Side-chain substitutions in an antibody Fv directed at an HMA domain

An acidic protein surface is a difficult one to bind, because its carboxylates are well hydrated and a partner that covers them must replace that water with suitable charges or hydrogen bonds. The site considered here, on an HMA domain-containing protein from Beutenbergiaceae, is such a surface, made of helices and adjoining loops rich in glutamate and aspartate. All structures and effects described come from computational prediction, not measurement, and real binding may differ.

Target sequence: MTTLTTIDVTGMTCGHCVSAVTNELNEVDGVERVTVELVNGGTSHVTVFSDDELPADALRAAIDEAGYETTGIESHDAEQEFEQLAQVREHEAEKDS

Starting Fv: VH: EVQLVESGGGVVQPGRSLRLSCAASGFTVYEKAMHWVRQAPGRGLEWVAVIKAFSTKTHYVDSVKGRFTISRDNSKNTLYLQMNSLRAEDTAVYFCASPKEGYGRALAYWGQGTLVTVSS VL: DIQMTQSPSSLSASVGDRVTITCRASQSIDDRLNWYQQKPGKAPNLLIFAADNLESGVPSRFSGSGSGTEFTLTISSLQPEDFAAYYCLQDLESPLTFGQGTRLEIK

Predicted structure:
């Protein structure tokens, strides 16, 4: 089972920041993969992939250690998101019928 | 109040082993990166090892890799440094240290240190 | 590994003097530089973190400046209790590395 955790991060201004955040998050137990969408001068979006939901405090600590600020954390079950998408497609198909 | 108290230092022969302890109070050791720093007599400070917050991940200075192991016991709120295959150059006062909350790896809290002497 | 070169290695000064101590990093460490004071037989004491932020309880005569590769600790008016060793530390990446230290002695 895969969990996606999205983290809103401020203070990131360059690709150097992306490496710092990625490296610190990969130090947290249970983190499998990290992707970063950098928004220079705004709120960047970090996605963390793990088997189980990770403690928000652990993710905040990693962002703090990288030198940036967390402004939001939200976790989603990847399987649940797939099921939700499948339900939307069924709903759209029913409307056509 | 944050407190760190090291113990376990002593005089040992080269090639032997020693385990240092750092008892912590005022915070949970699992929730902070915990570090060992050493200082040879009359010399400067040398960072030795870290165990990362919320993690089993560790990093070491090259001179101790394969010989030293940093660990913690969360039920005792205690940090350890297992030192194997000790050498004369490992002679130092060993400090445990923990970072300032919210400011990266700025080591704000330090124990009093424990002396390890490696001598024939 | 990031090397920190600290200067001077030793400095003699009088009470009331302005002193500066510098650290140079072998590569950019942004603002990931901390300053410590250490008295004989004691643990190091954090003075400055993130290059220029004064730790709580540290007298305002201490200040830090710099970014990238060059950093300075300044004591604006030296007091008797300031005679000690001083170290910089980079905390950008492991292994964390200290400068070799500066001994500040009474003239």

Numbering runs sequentially along each chain. Antibody residues are marked heavy or light, and unmarked residues belong to the target. In the starting model, heavy CDR-H2 lies against the stretch from Asn26 to Asp29 and reaches Asp57, Ala58 and Ala61. Heavy Lys52 and heavy Arg105 meet Glu24 and Glu65, while light CDR-L1 contacts His16, Glu65 and Ala66. Each variant is made from, and compared with, the working design, meaning the best so far, which is initially the starting Fv.

(1) Heavy Arg105→Leu seems to diminish predicted affinity. In CDR-H3, the arginine forms a salt bridge with Glu24 and rests against Glu65. Leucine keeps the contact with Glu65 but cannot pair with a carboxylate, and a new backbone hydrogen bond from heavy Gly102 to Asp64 apparently does not make up the loss. The working design is unchanged.

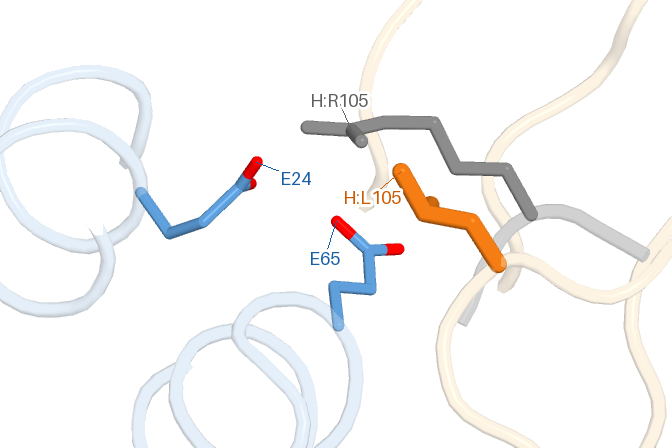
Heavy Arg105→Leu beside Glu24 and Glu65, with the old side chain in gray, the new one in orange and target residues in blue. Each close-up shows one of several predicted models, with close polar atoms joined by dashes; the description keeps to bonds found in a majority of the models.

(2) With heavy Lys52→Asn, predicted binding is greatly weakened. This CDR-H2 lysine bridges Glu24 and Glu65 and lies against Glu27, placing a positive charge within an acidic cluster. Asparagine is shorter and neutral, so it probably supplies neither the reach nor the charge required. The variant cannot be placed reliably on the target, and lysine is retained.

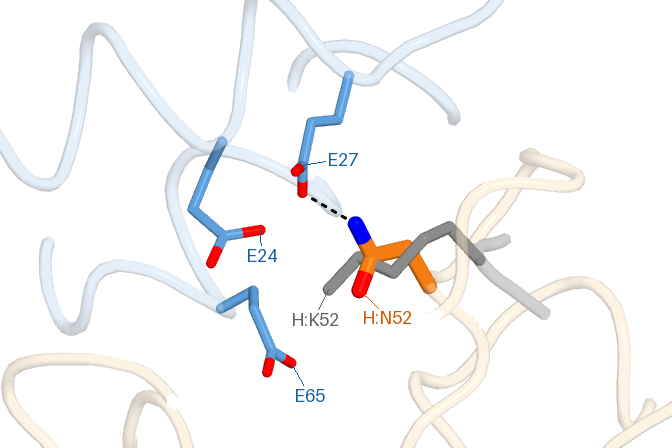
Heavy Lys52→Asn with Glu24, Glu27 and Glu65.

(3) Here heavy Tyr103→Gln raises predicted binding substantially. The tyrosine, in CDR-H3, has no consistent contact with the target, and glutamine only grazes Asp64. Neighbouring heavy Gly102 gains a backbone hydrogen bond to Asp64, which suggests that the loop settles better without the ring. That bond also appears in variant 1, however, so the contacts do not fully explain the gain. This variant becomes the working design.

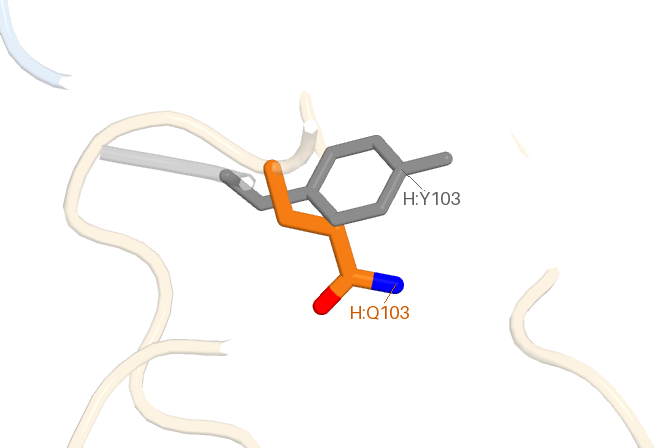
Heavy Tyr103→Gln, with no target residue near enough to be drawn.

(4) For the heavy Phe54→Tyr variant, computed affinity holds roughly steady. Either ring lies against Asp57 and Ala58, and the main chain of this CDR-H2 residue keeps its hydrogen bond to the Asp29 backbone. The added hydroxyl finds no partner, so the shared aromatic ring seems to be what counts. Phenylalanine stays.

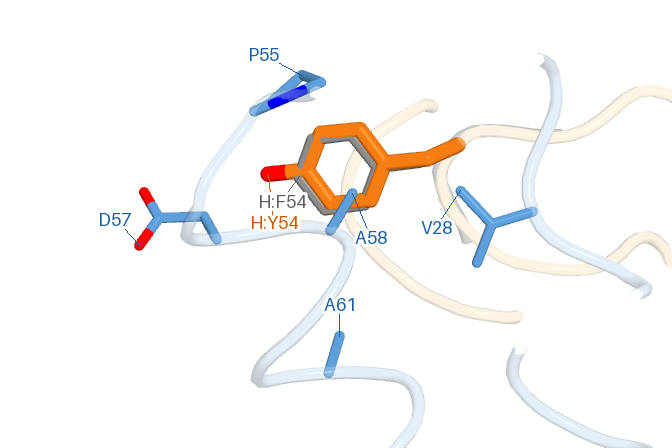
Heavy Phe54→Tyr with Val28, Pro55, Asp57, Ala58 and Ala61.

(5) Heavy Arg105→Pro appears to impair modelled binding severely. In the working design, arginine forms salt bridges with Glu24 and Glu65, whereas proline merely rests against Glu65. Heavy Ser55 gains a hydrogen bond to Asp29, but heavy Lys52 loses its salt bridge to Glu27, and the hydrogen bonds from heavy Gly104 to Asp64 and light Arg32 to Glu65 disappear. Proline plausibly adds a backbone distortion to the loss of charge, and it is not adopted.

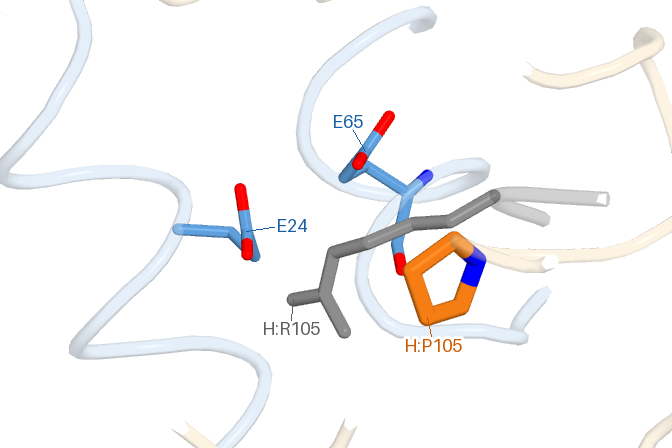
Heavy Arg105→Pro with Glu24 and Glu65.

(6) Heavy Gly104→Asp seems to diminish predicted affinity sharply. The glycine brings the CDR-H3 backbone within hydrogen-bonding distance of Asp64. Aspartate would introduce both bulk and negative charge near Asp64 and Glu65, and either could be responsible. No dependable bound arrangement emerges, so the new contacts are unknown. Glycine is kept.

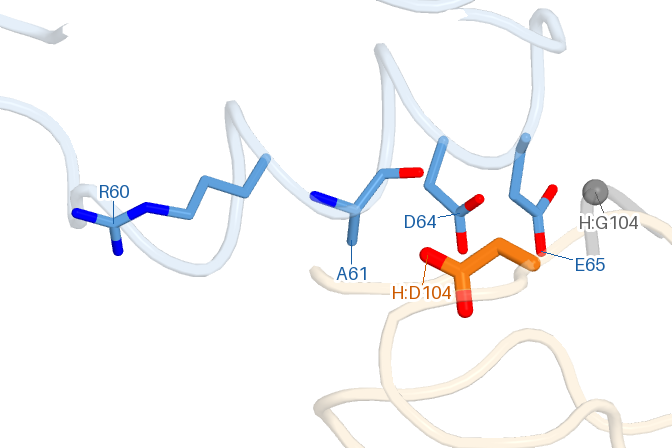
Heavy Gly104→Asp, overlaid on the working design's pose, with Arg60, Ala61, Asp64 and Glu65.

(7) With heavy Ser55→Glu, predicted binding is much weaker. The serine, in CDR-H2, hydrogen-bonds to the Glu27 backbone. Glutamate instead spreads over Glu27, Val28 and Asp29, bonding to the Asp29 backbone but bringing like charges together. The backbone hydrogen bonds of heavy Phe54 to Asp29 and heavy Gly104 to Asp64 are lost, as is the packing of heavy Lys52 against Glu27. Repulsion and crowding may both contribute, and the variant is discarded.

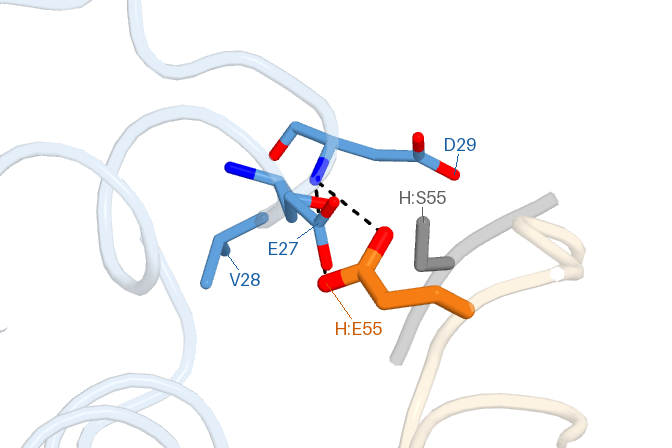
Heavy Ser55→Glu with Glu27, Val28 and Asp29.

(8) Here heavy Ser55→Lys lowers predicted binding steeply. Lysine preserves the hydrogen bond to the Glu27 backbone and lies along Glu27 and Val28, but forms no salt bridge. Heavy Lys52, Phe54 and Gly104 lose the same contacts as in variant 7. Since opposite charges fare similarly, side-chain size is the likelier common cause. Serine remains.

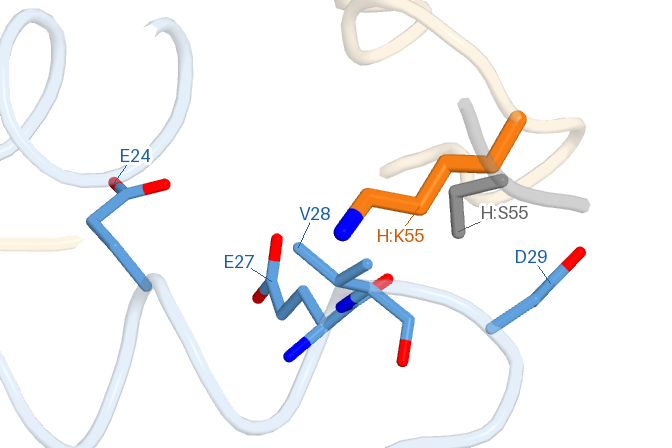
Heavy Ser55→Lys with Glu24, Glu27, Val28 and Asp29.

(9) For the heavy Phe54→Arg variant, computed affinity declines greatly. Arginine still contacts Asp57 and Ala58 and adds a salt bridge to Asp57, while heavy Ser55 and Thr56 gain hydrogen bonds to Asp29 and heavy His59 packs against Glu27. Against this, the main-chain pairing of heavy position 54 with Asp29 is lost, along with the heavy Gly104 bond to Asp64. A flat ring may seat CDR-H2 in a way that a flexible, charged chain cannot. The substitution is not carried forward.

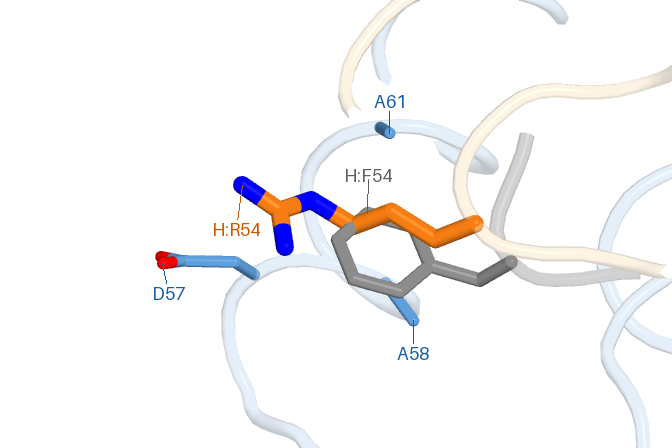
Heavy Phe54→Arg with Asp57, Ala58 and Ala61.

(10) Heavy Ser55→Ile appears to impair modelled binding. Isoleucine replaces the hydrogen bond to Glu27 with packing against Glu27 and Val28. Heavy Lys52 shifts its packing from Glu27 to Glu65, and the backbone bonds of heavy Phe54 and Gly104 again break. An uncharged side chain thus also seems to crowd this position, though at less cost than the longer ones. The working design stands.

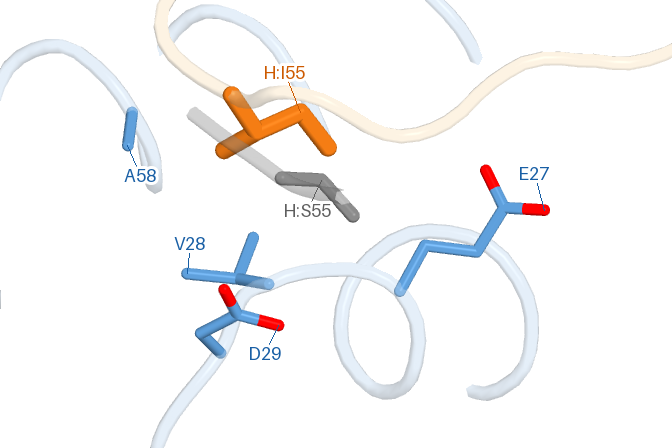
Heavy Ser55→Ile with Glu27, Val28, Asp29 and Ala58.

(11) Heavy Ser55→Tyr seems to diminish predicted affinity markedly. The ring reaches Val28, Asp29 and Ala58 but gives up serine's hydrogen bond to Glu27. Heavy Lys52 loses its salt bridge to Glu27, and heavy Phe54 and Gly104 lose their backbone bonds. The added surface apparently comes at the expense of a close fit, and tyrosine is set aside.

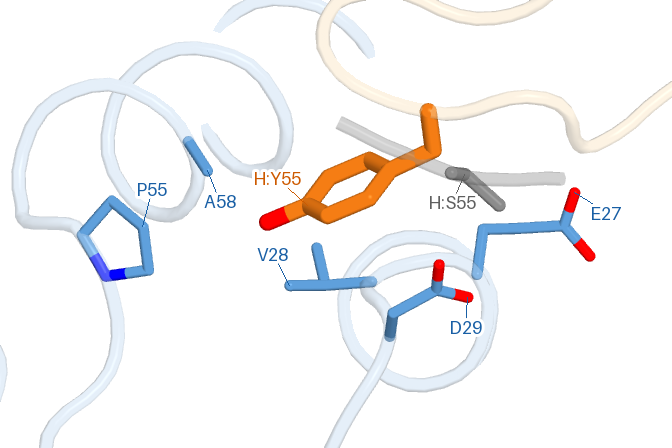
Heavy Ser55→Tyr with Glu27, Val28, Asp29, Pro55 and Ala58.

(12) With heavy Lys57→Arg, predicted binding is essentially unchanged. Both side chains lie against Glu27 from CDR-H2. Lysine hydrogen-bonds to the Asn26 backbone, whereas arginine forms a salt bridge with Glu27. The exchange of one polar interaction for another looks about even, and lysine is retained.

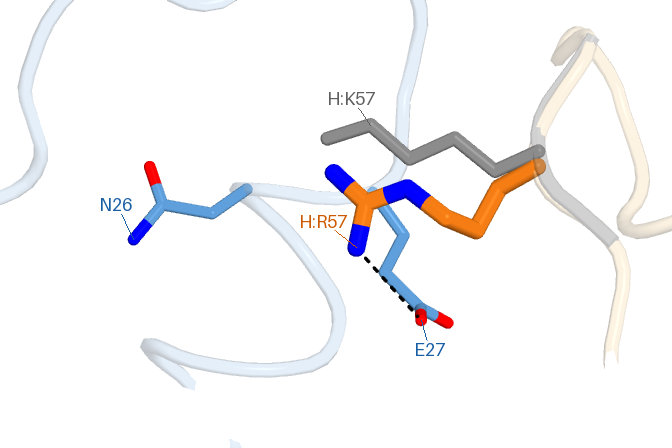
Heavy Lys57→Arg with Asn26 and Glu27.

(13) Here light Arg32→Asn keeps predicted binding about steady. The CDR-L1 arginine hydrogen-bonds to the backbone of Glu65 and Ala66, while asparagine makes no lasting contact. Elsewhere, heavy Ser55 and Thr56 gain hydrogen bonds to Asp29, and heavy Arg105 trades its Glu65 salt bridge for a bond to that residue's backbone. The heavy Lys52 bridge to Glu27 and the heavy Gly104 bond to Asp64 lapse. The light-chain contact therefore seems dispensable or readily compensated, but with no gain the arginine stays.

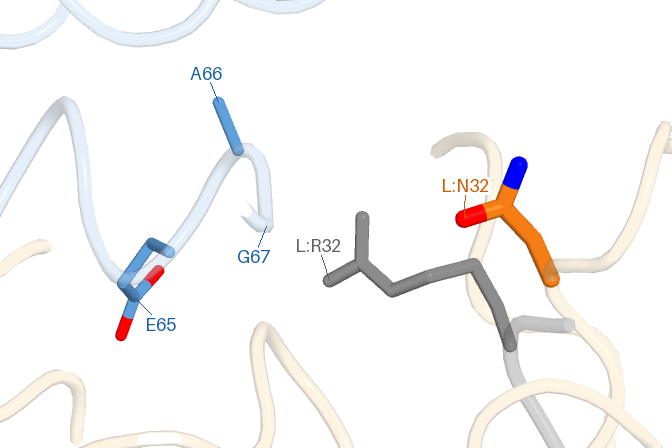
Light Arg32→Asn with Glu65, Ala66 and Gly67.

(14) For the heavy Ser55→Thr variant, computed affinity declines. Threonine retains a hydroxyl, but it bonds to Asp29 instead of the Glu27 backbone, and heavy Lys52 no longer packs against Glu27. Even an added methyl group seems enough to alter the local geometry, consistent with the other substitutions at this position. Serine is kept.

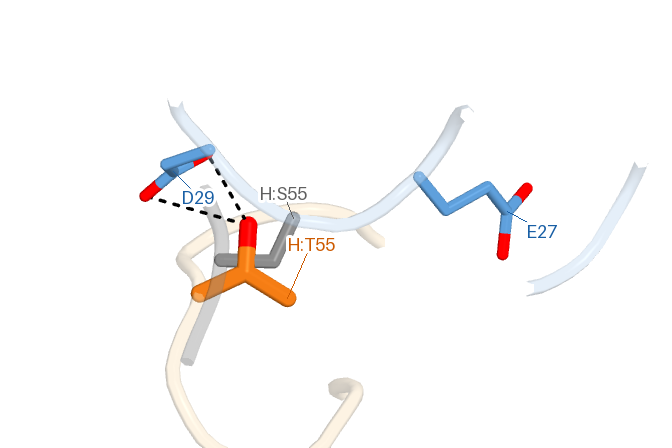
Heavy Ser55→Thr with Glu27 and Asp29.

(15) Heavy Gly104→Ser appears to impair modelled binding strongly. Serine only brushes Asp64, without the backbone hydrogen bond that glycine makes. Heavy Gly102 also loses its bond to Asp64, and light Arg32 its bond to Glu65. Because serine is small and neutral, charge alone is unlikely to explain variant 6. The loop may need either the absence of a side chain or a backbone conformation peculiar to glycine. The working design is unchanged.

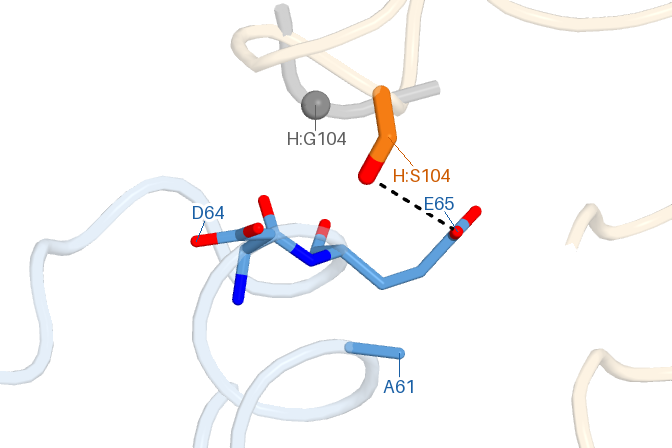
Heavy Gly104→Ser with Ala61, Asp64 and Glu65.

(16) Heavy Glu101→Tyr seems to enhance predicted affinity. The CDR-H3 glutamate makes only marginal contact with Asp64, whereas tyrosine lies against both Arg60 and Asp64. The gain may reflect this added packing, the removal of a negative charge near an acidic helix, or both. It comes despite loss of the heavy Gly104 bond to Asp64, so that bond is evidently not essential. This variant, which retains heavy Gln103, becomes the working design.

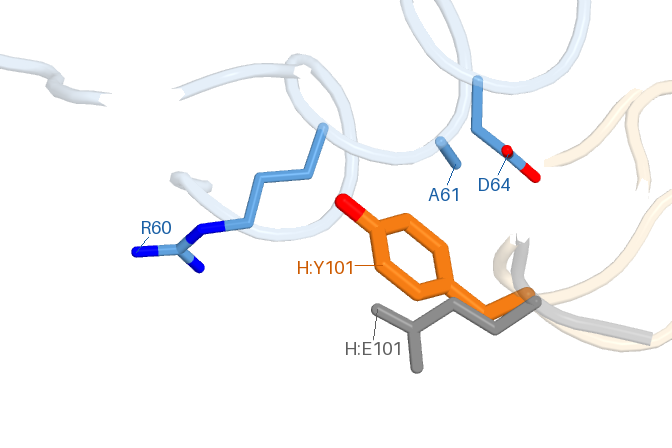
Heavy Glu101→Tyr with Arg60, Ala61 and Asp64.

(17) With heavy Arg105→Gly, predicted binding is weakened. The salt bridges to Glu24 and Glu65 vanish, and glycine scarcely reaches Glu65. Heavy Lys52 loses its bridge to Glu27, heavy Phe54 shifts its packing from Pro55 to Ala61, and light Asp30 gains packing and a hydrogen bond with His16. As with leucine and proline, the missing positive charge is the probable cost. Arginine remains.

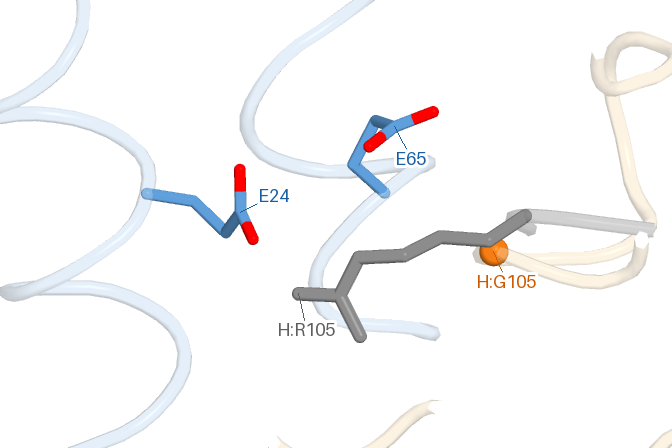
Heavy Arg105→Gly with Glu24 and Glu65.

(18) Here heavy Gly104→Tyr lowers predicted binding drastically. Glycine now makes only light contact with Asp64 and Glu65, yet the tyrosine variant has no reliable modelled position on the target. Taken with aspartate and serine, this suggests that glycine matters for space or loop shape more than for its own contacts. The substitution is rejected.

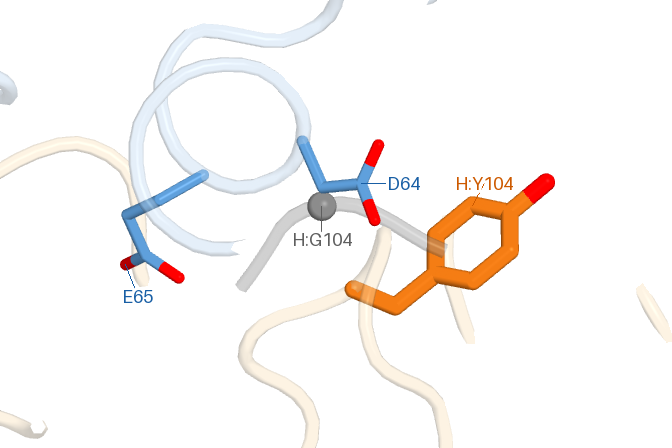
Heavy Gly104→Tyr with Asp64 and Glu65.

The best design overall is variant 16, which combines heavy Tyr103→Gln and heavy Glu101→Tyr. It is predicted to bind far better than the starting Fv, and its interface is modelled with confidence.

Final Fv: VH: EVQLVESGGGVVQPGRSLRLSCAASGFTVYEKAMHWVRQAPGRGLEWVAVIKAFSTKTHYVDSVKGRFTISRDNSKNTLYLQMNSLRAEDTAVYFCASPKYGQGRALAYWGQGTLVTVSS VL: DIQMTQSPSSLSASVGDRVTITCRASQSIDDRLNWYQQKPGKAPNLLIFAADNLESGVPSRFSGSGSGTEFTLTISSLQPEDFAAYYCLQDLESPLTFGQGTRLEIK

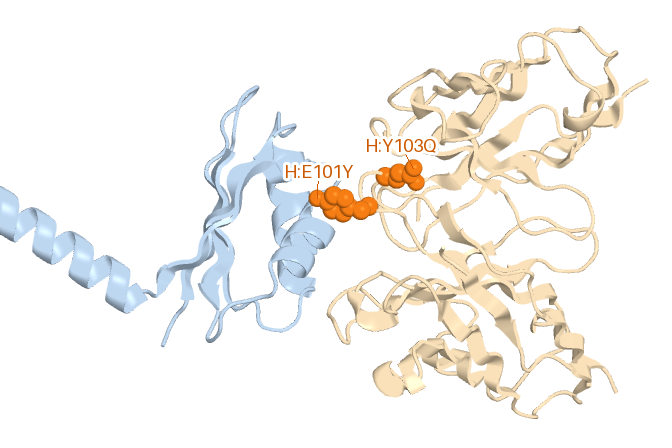
The final complex, with the target in pale blue, the antibody in pale orange and the side chains that differ from the start as orange spheres.

For this target, the predictions favor long, positively charged side chains at heavy positions 52 and 105, where lysine and arginine engage the cluster of Glu24, Glu27 and Glu65. In CDR-H2 they favor an aromatic ring at heavy 54 against Asp57 and Ala58, with its main chain paired to Asp29, and a small serine at heavy 55 bonded to the Glu27 backbone. In CDR-H3 they favor tyrosine at heavy 101 over Arg60 and Asp64, glutamine over tyrosine at heavy 103, and glycine at heavy 104. Heavy 57 accepts either lysine or arginine, and light 32 tolerates asparagine. The changes to avoid are neutralizing heavy 52 or 105, enlarging heavy 55 or 104, and adding positive charge at the expense of fit, as with arginine at heavy 54 or lysine at heavy 55.